The surface under this nanobody combines a helix bearing aromatic and acidic side chains, a stretch of strand, and several neighbouring loops. It belongs to a zinc finger CGNR domain-containing protein from Nesterenkonia. All structures here are computed, and the effect of each replacement is inferred from the predicted interface, with nothing measured.

Target, possibly one domain of the protein: MENWLFIGGFASLDLVNTKRDRWSATPRETLTTPASITRWADAQGFGPHAFCAGDRELEEVRQFREALYALVMSPKGPARSVDIDLINQHACSLPGALLQKAPREQGGVVTRPAVGSVSNLLTVLAHEFIWMVGEYGTGKVKECEHERCGLVFVDASRGMKRRWCSMRRCGNRAKVQRHAQKGQPAQIQE

Starting nanobody: QVQLVESGGGLVQPGGSLRLSCAASGFTFSGYVMNWYRQVPGQGLEWVTSIGGLGYKIYADSVKGRFTVSRDNPKSTVSLQMNSLKPEDTGVYYCMAWELRPNGPLHWGQGTQVTVSS

Co-folded model of the target and the binder:
Amino acid sequence: MENWLFIGGFASLDLVNTKRDRWSATPRETLTTPASITRWADAQGFGPHAFCAGDRELEEVRQFREALYALVMSPKGPARSVDIDLINQHACSLPGALLQKAPREQGGVVTRPAVGSVSNLLTVLAHEFIWMVGEYGTGKVKECEHERCGLVFVDASRGMKRRWCSMRRCGNRAKVQRHAQKGQPAQIQE
Amino acid sequence: QVQLVESGGGLVQPGGSLRLSCAASGFTFSGYVMNWYRQVPGQGLEWVTSIGGLGYKIYADSVKGRFTVSRDNPKSTVSLQMNSLKPEDTGVYYCMAWELRPNGPLHWGQGTQVTVSS
């Protein structure tokens, strides 16, 4: 089981988080096969899809994901033009073909964008990412403070006070760790 | 219950101006990216401009410098000021609301006709 966590605040950051343990010497890839892409998209809520992904699309998704990560976690220099160009290339293809099927005759009837391919998926994610950066800036993107986590999320809270990917996961792990350290070492040695 | 109602379309000569408005109801307006699209005769829908809930704006190259998008969150309206209009700007203009999540619903208005002709 890939056991994906959807805590980034945006689907684009949830994609970034499909590579786990990024600060370790051996980060863990969870998009291991082309079928992982379809499973991830379904779990993220893009609905059931019957689209094929091959090895080329898997490499595309991984490259796109790493470009996103570099853009939000590149701390000091200008963003690399190759990463910017990759995101913009996908975003320039706004899901216009899918939106051109939108029912203008329906007068505000809601239609979901159809994600029928890896290309459509990356377009929707690129569009979302550009808006996230435009509205929040990359400075609102944080890494979870738990040393063995590495997940990233948008901190939209007042004062930038969110420390953890979630309290249920890493907030509680830190509390348990502090209690264990506080209560035991000196007395056990005796 | 979601409604988007466009207004302000009409007939105008080349070089003229129009201001479109879109009134929204039935959802939390400030949480949505608001968009203008147009249907040009003989073409599909063309994206024109978008504005985020916090005011971030982007424009298609064909309208940069001529069109200005704005929003009034308390009044739940988005506006499009169109200056220096050209015949190629002719079309039906649609307001579209997108929750900033790729799996969220899209809400479309009925459209308003803009005709730029001498």

Numbering runs sequentially along each chain, with no antibody scheme. Every replacement is made in the binder and compared with the baseline, the best design so far.

Round 1. R101E, compared with the baseline, is predicted to reduce affinity sharply. R101, in CDR3, hydrogen-bonds to the backbone of target G9, whereas the variant has no reliable pose. Glutamate is shorter, reverses the charge and cannot donate to a backbone carbonyl, any of which could matter.

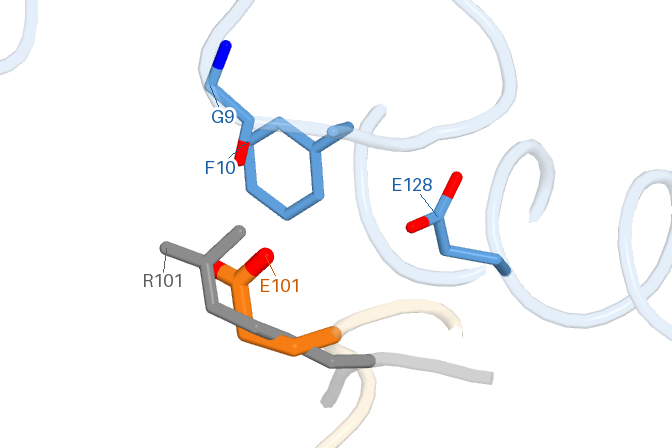
R101E laid onto the baseline pose by target G9, F10 and E128, with the old side chain gray, the new one orange and target residues blue. These views use one predicted model apiece and draw its polar contacts as dashes; the text goes by what most predictions agree on, which may be fewer bonds.

Round 2. Introduce V33E, L54Y and G55F, and the result is a steep decline in predicted binding. V33 in CDR1 rests on target W131. In CDR2, L54 lies against target E135 and bonds to it through its backbone, while G55 grazes it. The variant cannot be placed with confidence. A charge against the tryptophan or crowding by the new rings could be responsible.

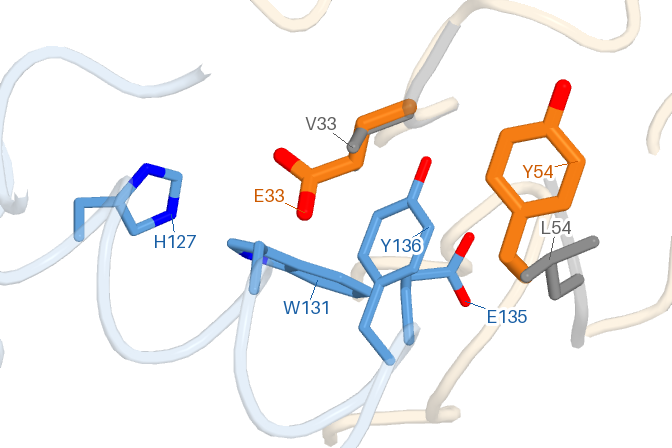
L54Y and V33E overlaid on the baseline pose, with target H127, W131, E135 and Y136.

Round 3. Checked I51A in silico; it looks like a major downgrade. I51 only brushes target W131, so its contacts do not explain why the pose becomes uncertain. This position usually faces the nanobody core, and trimming it may loosen CDR2.

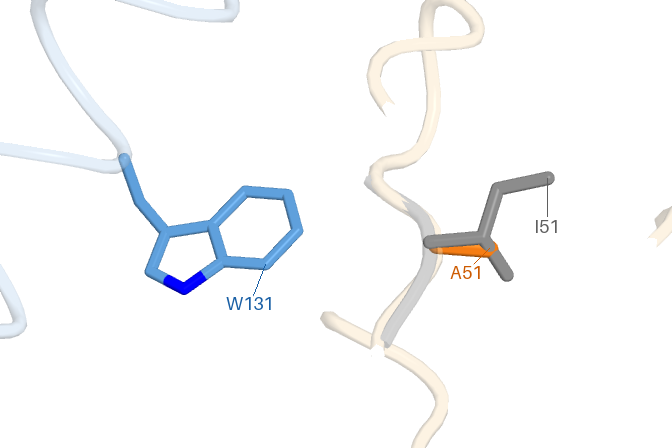
I51A superimposed on the baseline pose near target W131.

Round 4. P102A is predicted to enhance affinity greatly. The CDR3 proline sits against target A11, F46, V124 and E128. Alanine gives up A11, keeps the others, reaches target L125 and forms a backbone hydrogen bond to E128. Removing the ring frees a backbone NH and may let the loop settle more comfortably. P102A enters the baseline.

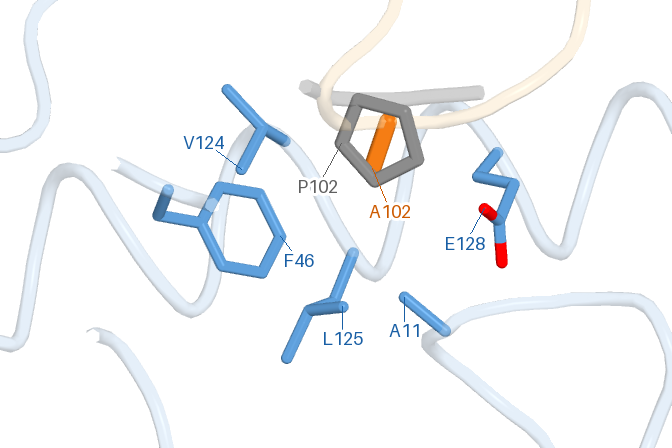
P102A among target A11, F46, V124, L125 and E128.

Round 5. Combine G53Y, A102V and L106F, and modelled binding falls heavily. In the baseline, the G53 backbone bonds to target E135, A102 nestles by target F46 and V124, and L106 touches target L98 while pairing backbones with target T111. No dependable pose remains. All the replacements add bulk, but none can be blamed individually.

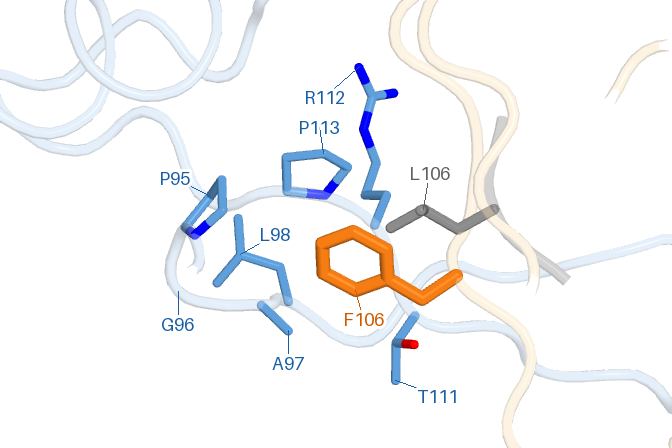
L106F with target P95, G96, A97, L98, T111, R112 and P113.

Round 6. Checked A102L in silico; it looks like a downgrade. Leucine keeps target F46 but loses V124, L125 and E128, including the hydrogen bond. Framework W108 picks up a contact with the target's own A102, which does not compensate. The leucine seems too large to sit where alanine does.

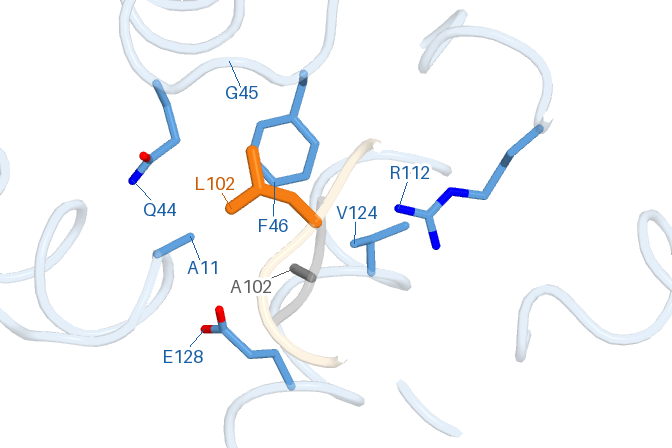
A102L with target A11, Q44, G45, F46, R112, V124 and E128.

Round 7. L100N is predicted to reduce affinity substantially. L100, in CDR3, lies against the rings of target F10 and W131. Asparagine only skims these and target E128, and the binder shifts. A polar amide is probably a poor substitute for leucine on this aromatic patch.

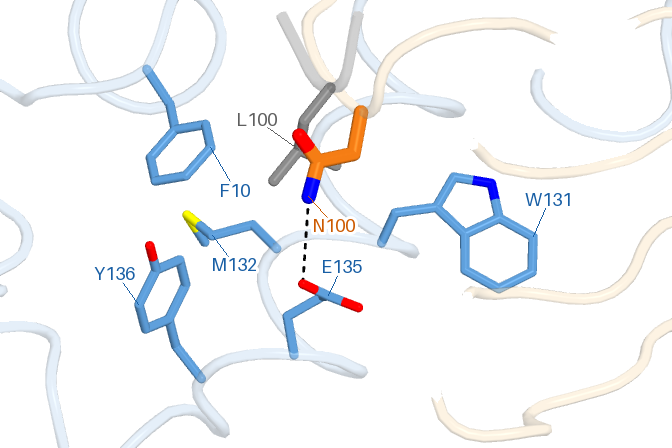
L100N near target F10, W131, M132, E135 and Y136.

Round 8. Introduce A102S, and there is no real shift in predicted binding. Serine holds no consistent target contact, and binder N103 loses its bond to the backbone of target Q44, while framework Y37 gains contact with target L99. The contacts do not explain the tie, which suggests that small size matters more here than alanine's particular interactions. The baseline keeps alanine.

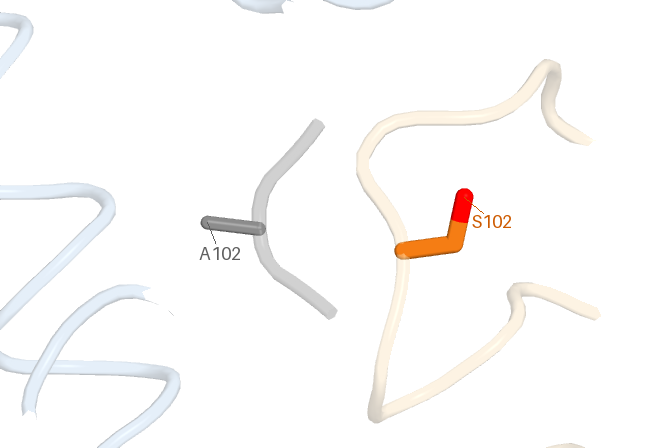
A102S, with the old binder laid onto the new pose and no target residue close enough to draw.

Round 9. Checked S50Y, Y56M and P105S together in silico; the set looks like a severe downgrade. S50 and Y56 both meet target W131, and Y56 also touches target G134 and E135, with a backbone bond to the latter. P105 lightly brushes the target strand at V110 to R112. The variant's placement is unreliable. Tyrosine at 50 may crowd W131, though its effect is not isolated.

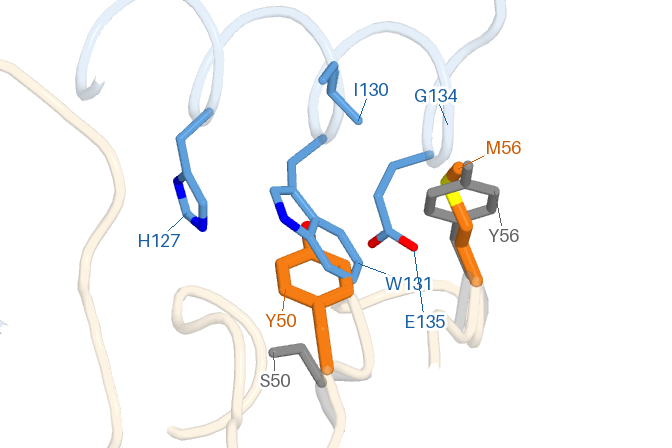
Y56M and S50Y overlaid on the baseline pose, with target H127, I130, W131, G134 and E135.

Round 10. G52D is predicted to weaken affinity greatly. G52, in CDR2, makes only glancing contact with target W131 and E135, and the aspartate variant finds no convincing pose. There may be little room for a side chain, particularly an acidic one that E135 would repel.

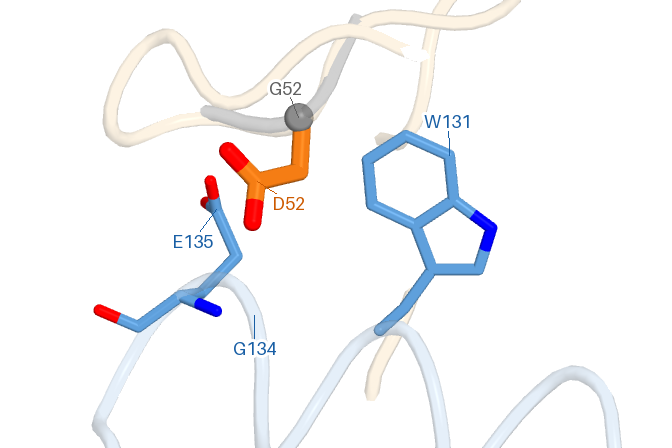
G52D superimposed on the baseline pose beside target W131, G134 and E135.

Round 11. Introduce N103S, and computed binding drops steeply. N103, in CDR3, bonds to the backbone of target Q44, lies against target G45 and F46, and uses its own backbone to bond to target R112. Serine retains only F46. Binder A102 also loses target F46, V124 and L125, although R101 gains a bond to target Y136. Serine may be too small to steady the loop tip.

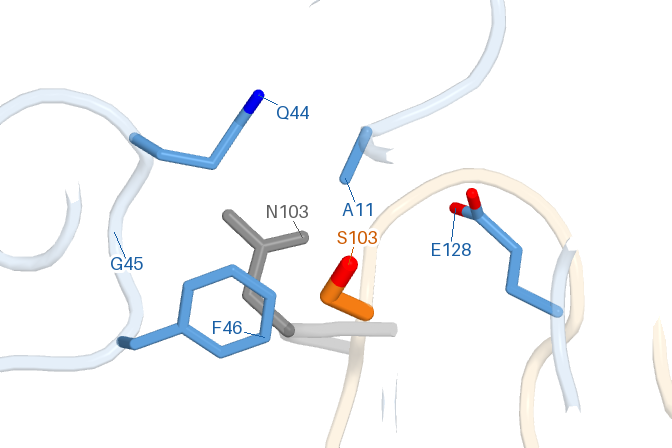
N103S near target A11, Q44, G45, F46 and E128.

Round 12. Checked L106Y in silico; it looks like an upgrade. This CDR3 position keeps its backbone pairing with target T111 and trades target L98 for L94, L99, T111, R112 and P113. Binder Y37 gains target L99 and P105 gains R112, while L54 loses target E135 and Y56 loses G134. The broad ring plausibly covers the largely nonpolar strand patch well enough to outweigh those losses. L106Y is carried forward.

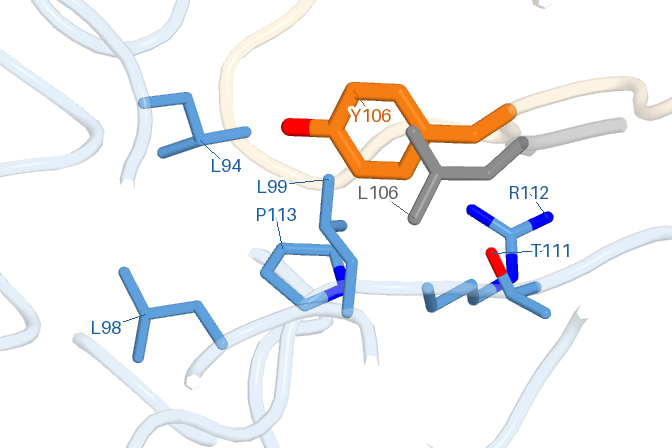
L106Y with target L94, L98, L99, T111, R112 and P113.

Round 13. Y56R, I58R and N103T together are predicted to enhance affinity. Both CDR2 arginines lie on target W131, as their predecessors do. T103 keeps target F46 and the backbone bond to R112, and adds G45. Arginine can pair favorably with an aromatic face, and threonine's methyl may supply packing that serine lacks, but the credit cannot be divided. All three join the baseline.

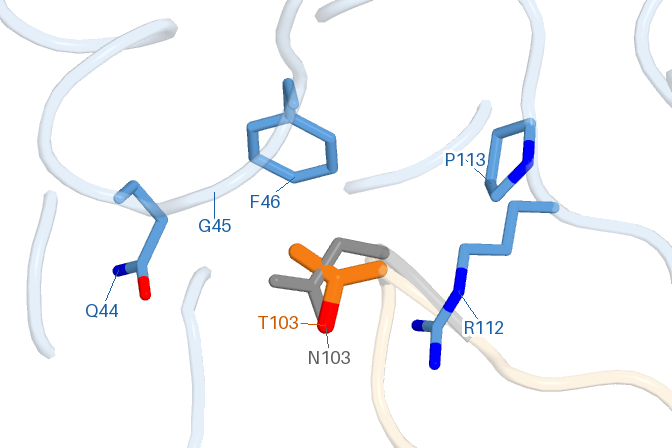
N103T with target Q44, G45, F46, R112 and P113.

Round 14. Introduce Y106Q, and predicted binding declines sharply. Glutamine retains target P113 and the backbone pairing with T111, and even adds a hydrogen bond to T111, but loses L94, L99 and R112. Binder Y37 comes off target L99, and A102 off target V124 and L125. Nonpolar coverage appears to be worth more here than the extra bond.

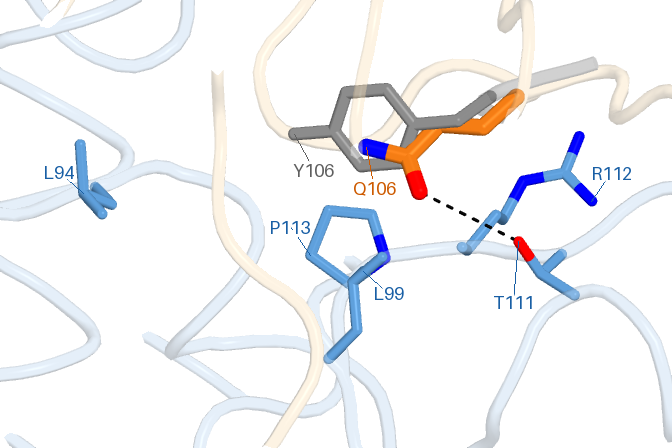
Y106Q with target L94, L99, T111, R112 and P113.

Round 15. Checked G52Y, W98F and A102M in silico; together they look like a large downgrade. In the baseline, G52 grazes target W131 and E135, W98 in CDR3 spans target H127, E128 and W131, and A102 sits by target F46, V124, L125 and E128. The variant yields no trustworthy pose. Crowding at 52 or 102 would fit earlier rounds, but the smaller ring at 98 could also contribute.

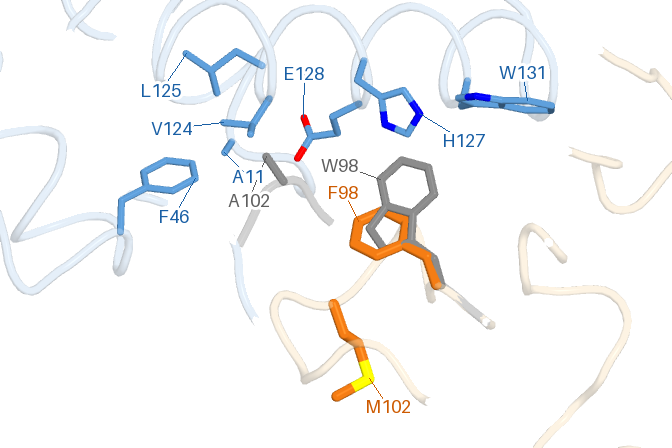
A102M and W98F overlaid on the baseline pose, with target A11, F46, V124, L125, H127, E128 and W131.

The best design overall is the one from round 13, carrying Y56R, I58R, P102A, N103T and L106Y. Its modelled interface is confident, and its predicted binding is far better than the start's.

Final nanobody: QVQLVESGGGLVQPGGSLRLSCAASGFTFSGYVMNWYRQVPGQGLEWVTSIGGLGRKRYADSVKGRFTVSRDNPKSTVSLQMNSLKPEDTGVYYCMAWELRATGPYHWGQGTQVTVSS

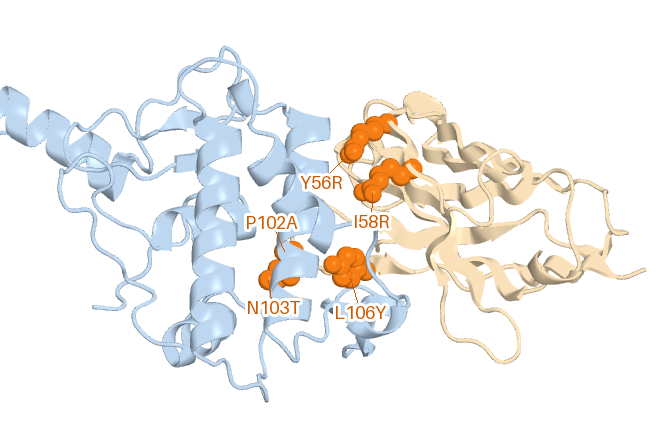
The final complex, with the target pale blue, the binder pale orange and side chains that differ from the start as orange spheres.

On the target helix, the predictions favor surrounding W131 with binder V33, S50, W98 and a nonpolar L100. Arginines at 56 and 58 suit this face, though they are tested only as part of a set. Binder G53 bonds to target E135 through its backbone, and R101 to the backbone of target G9.

At the CDR3 tip, near target F46 and V124, the predictions favor a small residue at 102, either alanine or serine, followed by threonine or asparagine at 103. Along the target strand, they favor tyrosine at 106, covering target L94, L99, R112 and P113 and pairing backbones with T111. Framework Y37 and W108 complete the packing around target L99.

The choices to avoid, by these predictions, are acidic side chains at binder positions 52 and 101, polar amides at 100 and 106, proline or leucine at 102, serine at 103, and trimming I51 to alanine.